# Mutating a minibinder against lactoylglutathione lyase

The target is lactoylglutathione lyase from Pseudomonadota.

Target sequence: MLTDLGCTFHHIGIACRDLDAEQAYWEVLGYSLESPEFEDPIQRVRGRFLTGPGPRLELLAPSAEGSPVEGVLKRRTKMYHQAFETREFDRTLAALEDTGARRTAEPAPAIAFGGRRIVFLFLPNGNIIEIVEAA

Starting binder: SKKLQKLIDATEDFIDKRDSQGKEAKKYSKDPSPENKEKLIKAEVKATKAMDAMLEAAEELAQ

Predicted starting complex, target first:
């Protein structure tokens, strides 16, 4: 399904409270900063992308009241979502929802992706995925 | 049960807040003014809080 919709892996999302401390340990493991820190006032997060010996990581910390990362941290989850990028954004959402996935919000622009839309979905198996609209 | 009804009510509230957030996201996409950005942020905060309440109700039901 995802391959046929042109979905490609983008990142694993990691919740944390202290971006410096989180990044430092991933650097011990061989990761390095990919790009400068971003802050997204709409998503209410601060984040950093790391690249290294495994999949690309997105470190995310709360940056304002009502950040969705606060709930993730309260539930003591660290690696909490996998993200895919696709040029078929609307078709991908429809296909996922037809299998029982449920969006956690309607699509909204994200600064990490130059204002391209993102959406998170709960899957029937209890996992969370993110779909990122490709340029 | 009381726990099931709480989850149903929280889910309905979440869906309402999500729908409102979606309307503001569409407005912001068409007109990215500071006013529409602030409205979108407020709607997203409400939807996030409603989602957390729904997830908490689900955890209580599952024990």
């Amino acid at each position: 399904m995802l391959t046929d919709l042109g979905c490609t892996f983008h990142h694993i999302g990691i919740a944390c409270r202290d971006l410096d401390a989180e990044q430092a340990y991933w650097e011990v493991l061989g990761y390095s900063l990919e790009s400068p820190e971003f802050e997204d006032p709409i998503q209410r997060v601060r984040g950093r992308f790391l690249t290294g010996p495994g999949p690309r990581l997105e470190l995310l910390a709360p940056s304002a009241e009502g950040s969705p990362v606060e709930g993730v941290l309260k539930r003591r989850t660290k690696m909490y979502h996998q993200a895919f990028e696709t040029r078929e954004f609307d078709r991908t959402l429809a296909a996922l929802e037809d299998t029982g996935a449920r969006r956690t919000a309607e699509p909204a622009p994200a600064i990490a992706f130059g204002g391209r839309r993102i959406v998170f979905l709960f899957l029937p198996n209890g996992n969370i995925i993110e779909i990122v609209e490709a340029a | 049960s009381k726990k099931l009804q709480k989850l149903i009510d929280a889910t309905e509230d979440f869906i309402d807040k999500r729908d409102s957030q979606g309307k503001e996201a569409k407005k912001y996409s068409k007109d990215p003014s500071p006013e529409n950005k602030e409205k979108l942020i407020k709607a997203e905060v409400k939807a996030t809080k409603a989602m957390d309440a729904m997830l908490e109700a689900a955890e209580e039901l599952a024990q």

All structures here are computed models, so the binding outcomes are predictions rather than measurements.

## Step 1: A47N

Honestly, the A47N mutant looks like a big improvement in predicted binding. The binder's A47, on helix 2, has no lasting contact with the target, whereas asparagine hydrogen-bonds to the backbone of target T104. Loops often leave backbone groups free to pair with an amide, which probably explains the gain. Binder V45 stops touching target R44, but A47N is carried forward as the current lead.

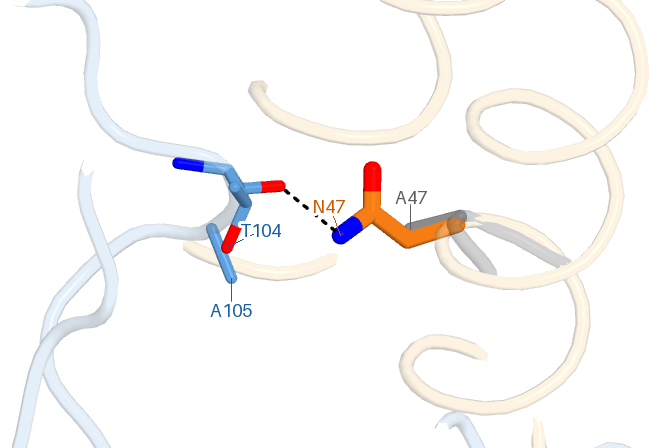
A47N beside target T104 and A105, with the old side chain gray, the new one orange and target residues blue. In every panel, a dashed line is a polar contact in that particular model; a bond that most other predictions lack is treated as absent in the text.

## Step 2: Y28M/N47Y

The predicted affinity of Y28M/N47Y, set against the current lead, comes out far behind. In the lead, Y28 on helix 1 rests against target I42 and P109, while N47 bonds to target T104. The variant cannot be placed reliably on the target. Losing the ring at 28 or crowding the loop at 47 could each be responsible.

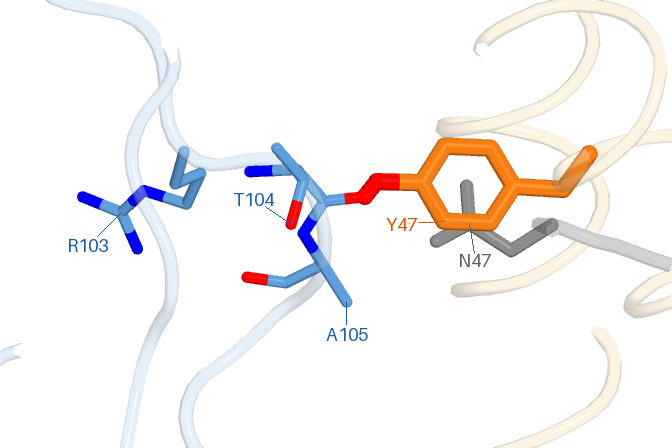
N47Y with target R103, T104 and A105.

## Step 3: F14R/R18V

The binder takes two mutations, F14R/R18V, and the predicted outcome is a steep decline in binding. On helix 1, F14 normally touches target T104, and R18 lies along the same loop, hydrogen-bonding to the backbone of target R103. No dependable binding arrangement emerges, perhaps because both supports change at once.

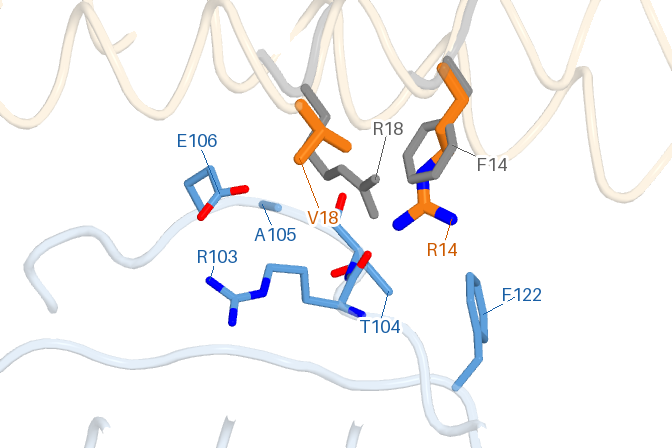
F14R/R18V overlaid on the earlier design's pose, with target R103 through E106 and F122.

## Step 4: Q5E

Honestly, Q5E looks like a wash for predicted binding. Neither glutamine nor glutamate at this helix 1 position keeps contact with the target, so the added charge presumably has little to act on. The lead keeps Q5.

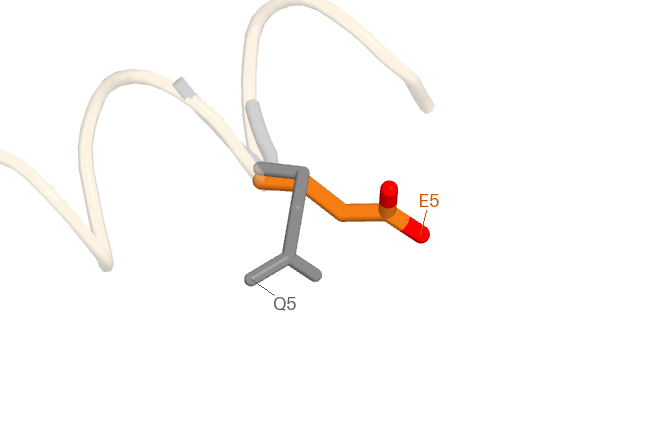
Q5E, with no target residue close enough to draw.

## Step 5: E44T/D52N

Set against the current lead, E44T/D52N comes out far behind in computed affinity. These helix 2 acids form salt bridges, E44 with target R44 and D52 with target R75. Their neutral replacements lose both: T44 only grazes target I42, and N52 only grazes R75. Binder T48 also loses its hydrogen bond to target R44. Lost charge pairing is a likely cause, though this step cannot say which bridge matters more.

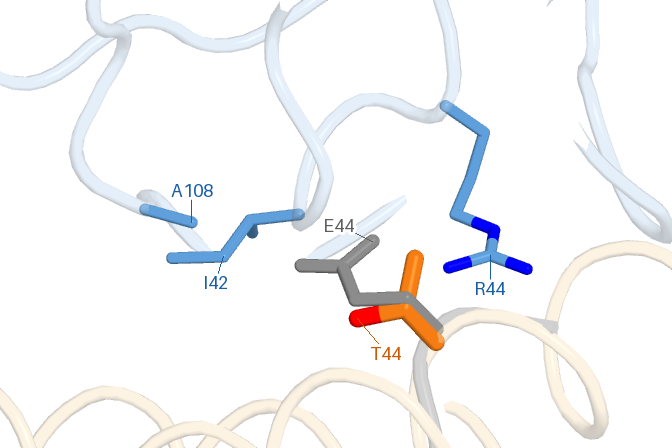
E44T with target I42, R44 and A108.

## Step 6: L40M

The mutation is L40M, and the modelled outcome is a decline in binding. Leucine and methionine both sit against target I42 from helix 2, but the neighbours change. Binder Y28 loses its packing with target I42 and P109, and binder E44 comes away from I42. Branched leucine may organize this hydrophobic cluster better than flexible methionine does.

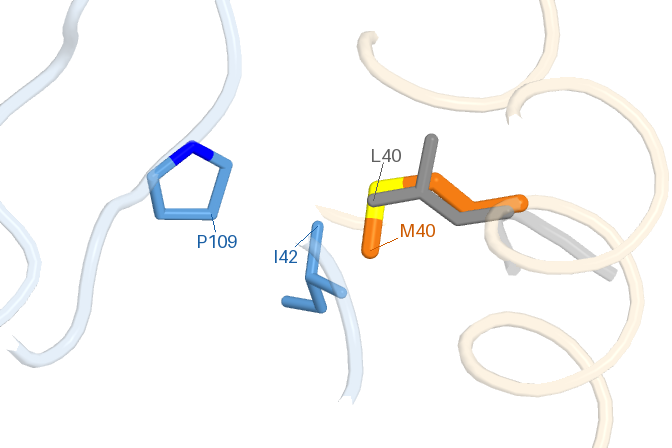
L40M with target I42 and P109.

## Step 7: F14Y/L40Y

The F14Y/L40Y mutant looks like a step backward in the predictions. Y14 trades packing against target T104 for a hydrogen bond to its backbone, and Y40 still meets target I42. Binder R18 loses packing with target R103 and A105, as does binder Q21 with target E106. A looser fit along that loop may outweigh the gains, which include a salt bridge from binder E56 to target K74.

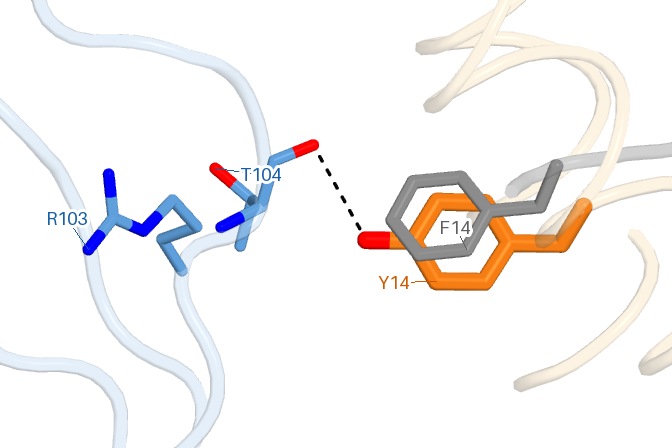
F14Y with target R103 and T104.

## Step 8: T48N

The expected affinity of T48N falls far behind the current lead's. On helix 2, threonine hydrogen-bonds to target R44 and leans on target P68. Asparagine keeps the proline contact but bonds to the backbone of target G66 instead, and binder E44 loses its salt bridge to R44. The new bond seems a poor exchange for depriving that arginine of both polar partners.

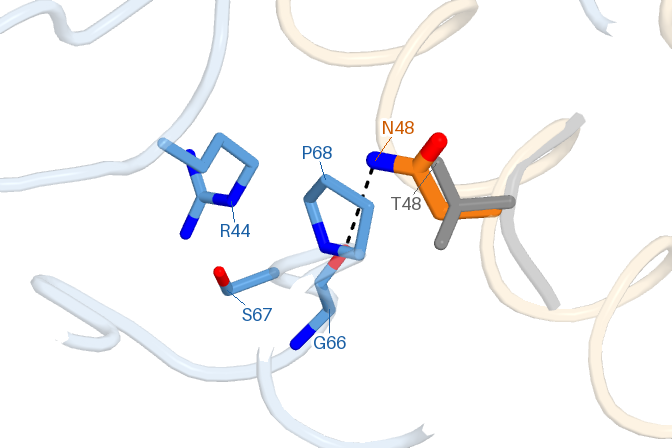
T48N with target R44, G66, S67 and P68.

## Step 9: F14Y/T48N

With F14Y/T48N in the binder, the predicted outcome is a sharp drop in binding. The lead's F14 meets target T104, and its T48 meets target R44 and P68, but the variant's placement is too uncertain to read new contacts. Since T48N does so poorly alone, it is the likelier cause.

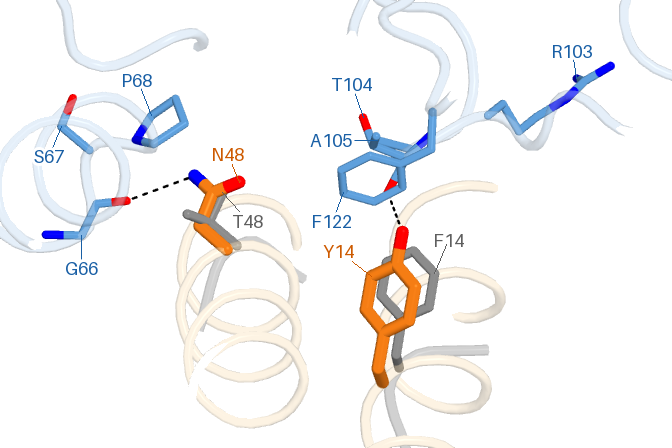
F14Y/T48N with target G66 through P68, R103 through A105, and F122.

## Step 10: I41F

Honestly, I41F looks like a major setback for predicted binding. The binder's I41, on helix 2, nestles against the target's P41 and I42. With phenylalanine there is no convincing docked structure. Both side chains are hydrophobic, so the trouble is plausibly shape, with the broad ring too bulky for this loop.

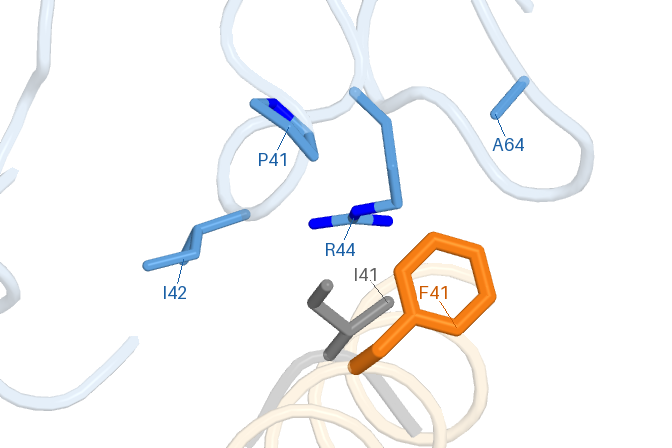
I41F with target P41, I42, R44 and A64.

## Step 11: R18I/T48I

In modelled affinity, R18I/T48I comes out behind the current lead. I18 lies against target T104, A105 and E106, and I48 still touches target P68, but the hydrogen bonds to target R103 and R44 are gone. The decline is milder than with T48N, possibly because isoleucine shares threonine's branched shape and binder E44 keeps its salt bridge.

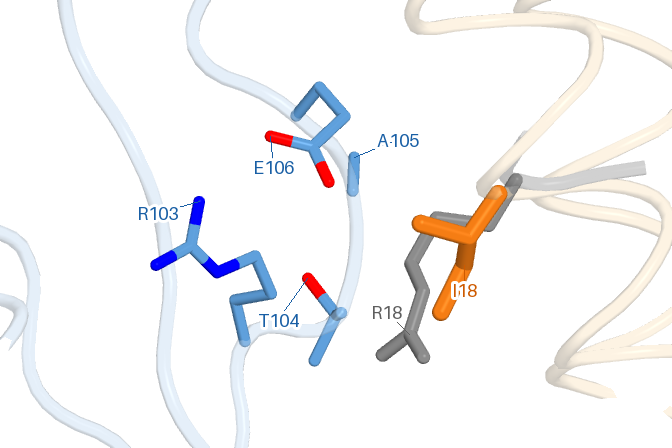
R18I with target R103, T104, A105 and E106.

## Step 12: F14Y

F14Y is made on its own, and the outcome is essentially no change in predicted binding. The ring stays against target T104 and adds a backbone hydrogen bond there. Binder E56 pairs with target K74, while binder R18 loses packing with target R103, so gains and losses may cancel. This points to L40Y, alone or in combination, as the problem in step 7. The lead keeps F14.

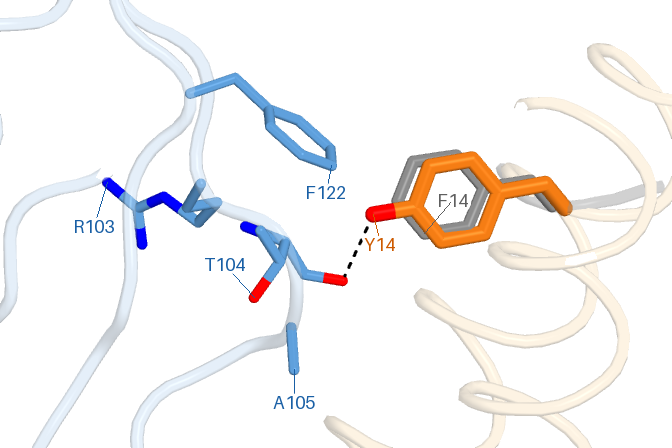
F14Y with target R103, T104, A105 and F122.

## Step 13: K49Y

Going by the predictions, the K49Y mutant looks like a wash. Lysine on helix 2 forms a salt bridge with target E65, whereas tyrosine hydrogen-bonds to E65 and rests on target G66. That appears to be an even trade, and K49 stays.

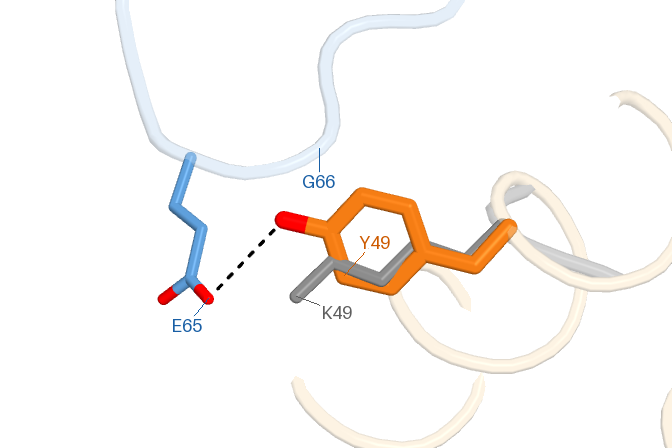
K49Y with target E65 and G66.

## Step 14: S29M/K39A

The predicted affinity of S29M/K39A, set against the current lead, comes out ahead. S29 on helix 1 has no stable target contact, but the longer methionine reaches target P109 and R117, and binder A25 settles against target A108. Position 39 on helix 2 stays off the interface either way. A proline ring and an arginine's hydrocarbon stem plausibly suit methionine, although this pair cannot separate the two effects. Both mutations join A47N in the current lead.

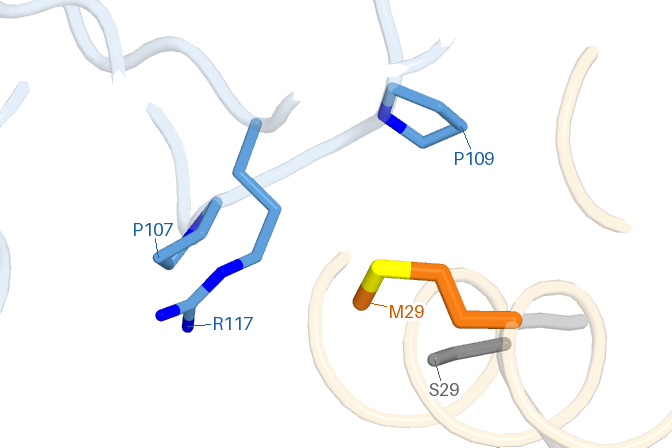
S29M with target P107, P109 and R117.

## Step 15: M29N

The binder receives M29N, and the computed outcome is a decline in binding. Where methionine fits against target P109 and R117, the shorter, polar asparagine hardly reaches them. Because A39 is unchanged, this supports the idea that methionine contributes to the gain in step 14.

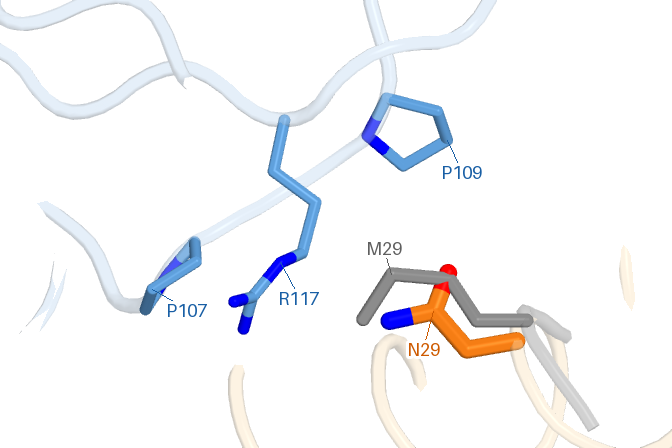
M29N with target P107, P109 and R117.

## Step 16: D52N/A53K

Honestly, D52N/A53K looks like a draw in predicted binding. N52 gives up the salt bridge to target R75 and just brushes target G71, while neighbouring position 53 has no steady contact before or after. Binder K49 also loses its bridge to target E65. Unless K53 somehow compensates, both bridges seem dispensable, making E44T the main suspect in step 5. Neither mutation is kept.

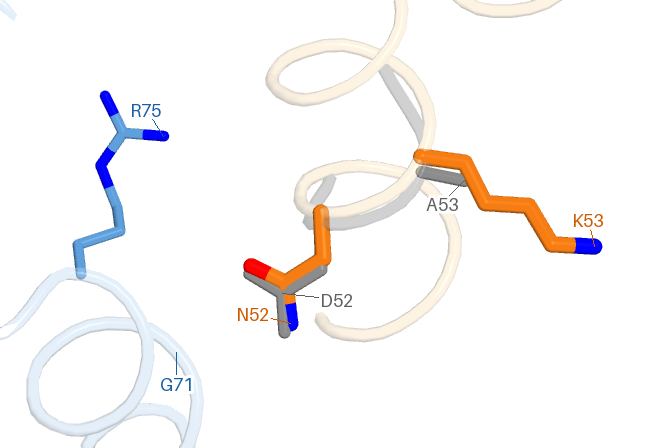
D52N/A53K with target G71 and R75.

## Step 17: F14G/M29W

Compared with the current lead, F14G/M29W comes out far behind in expected affinity. Tryptophan covers target A108, P109 and R117, although binder A25 loses its own contact with A108. Glycine gives up F14's contact with target T104 and tends to destabilize helices. Either the missing ring at 14 or the added bulk at 29 could explain the drop.

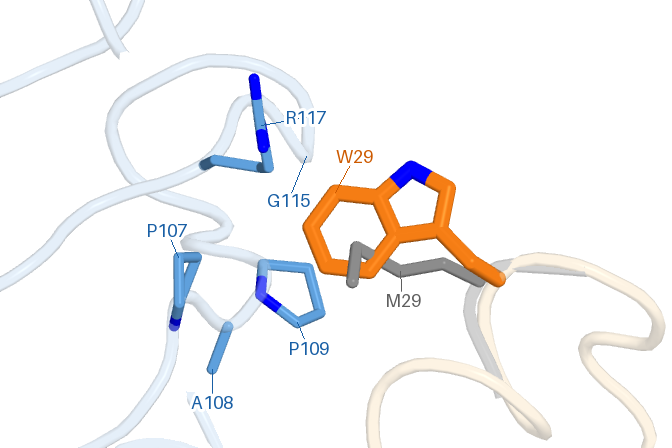
M29W with target P107, A108, P109, G115 and R117.

## Step 18: E44F

The mutation is E44F, and the predicted outcome is a large decline in binding. Glutamate lies against target I42 and pairs with target R44, whereas the variant yields no trustworthy complex. Phenylalanine cannot form that salt bridge, a shortcoming it shares with threonine in step 5, and its size may add to the problem.

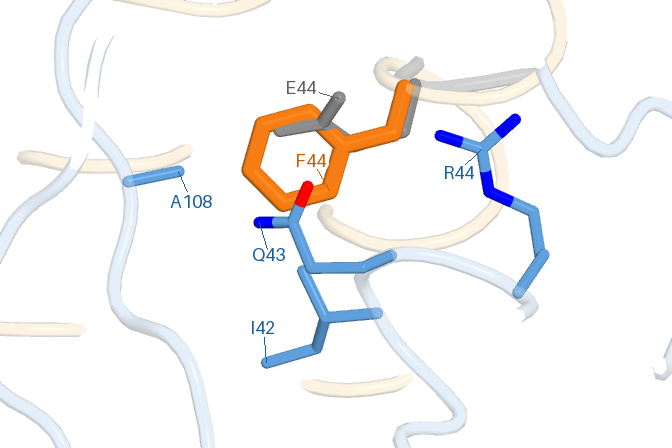
E44F overlaid on the earlier design's pose, with target I42, Q43, R44 and A108.

## What this target wants from a binder

The best design overall is S29M/K39A/A47N, which is predicted to bind far better than the start.

Final sequence: SKKLQKLIDATEDFIDKRDSQGKEAKKYMKDPSPENKEALIKAEVKNTKAMDAMLEAAEELAQ

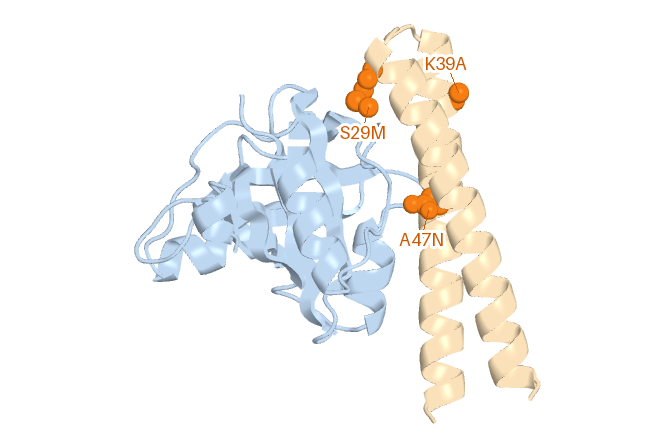
The final complex, with the target pale blue, the binder pale orange and the S29M/K39A/A47N side chains as orange spheres.

The predictions favor well-placed polar groups at two sites. Along the target's R103 to E106 loop, binder N47, R18 and Q21 hydrogen-bond to the backbone, with N47 giving the clearest gain. Beside them, binder position 14 accepts phenylalanine or tyrosine. At target R44, the preferred partners are an acid, binder E44, and a small branched hydrogen-bonder, binder T48.

Hydrophobic contacts appear to depend on shape. The models favor branched aliphatic L40 and I41 against target I42, and a long, flexible M29 against target P109 and R117. Binder Y28 spans both patches, though it is never mutated alone.

The things to avoid, by these predictions, are aromatic rings at binder positions 41 and 44, asparagine at 29 or 48, and methionine or probably tyrosine at 40. Binder positions 5, 49, 52 and 53 look more forgiving, so preserving the polar network around target R44 takes priority over the salt bridges to target E65 and R75.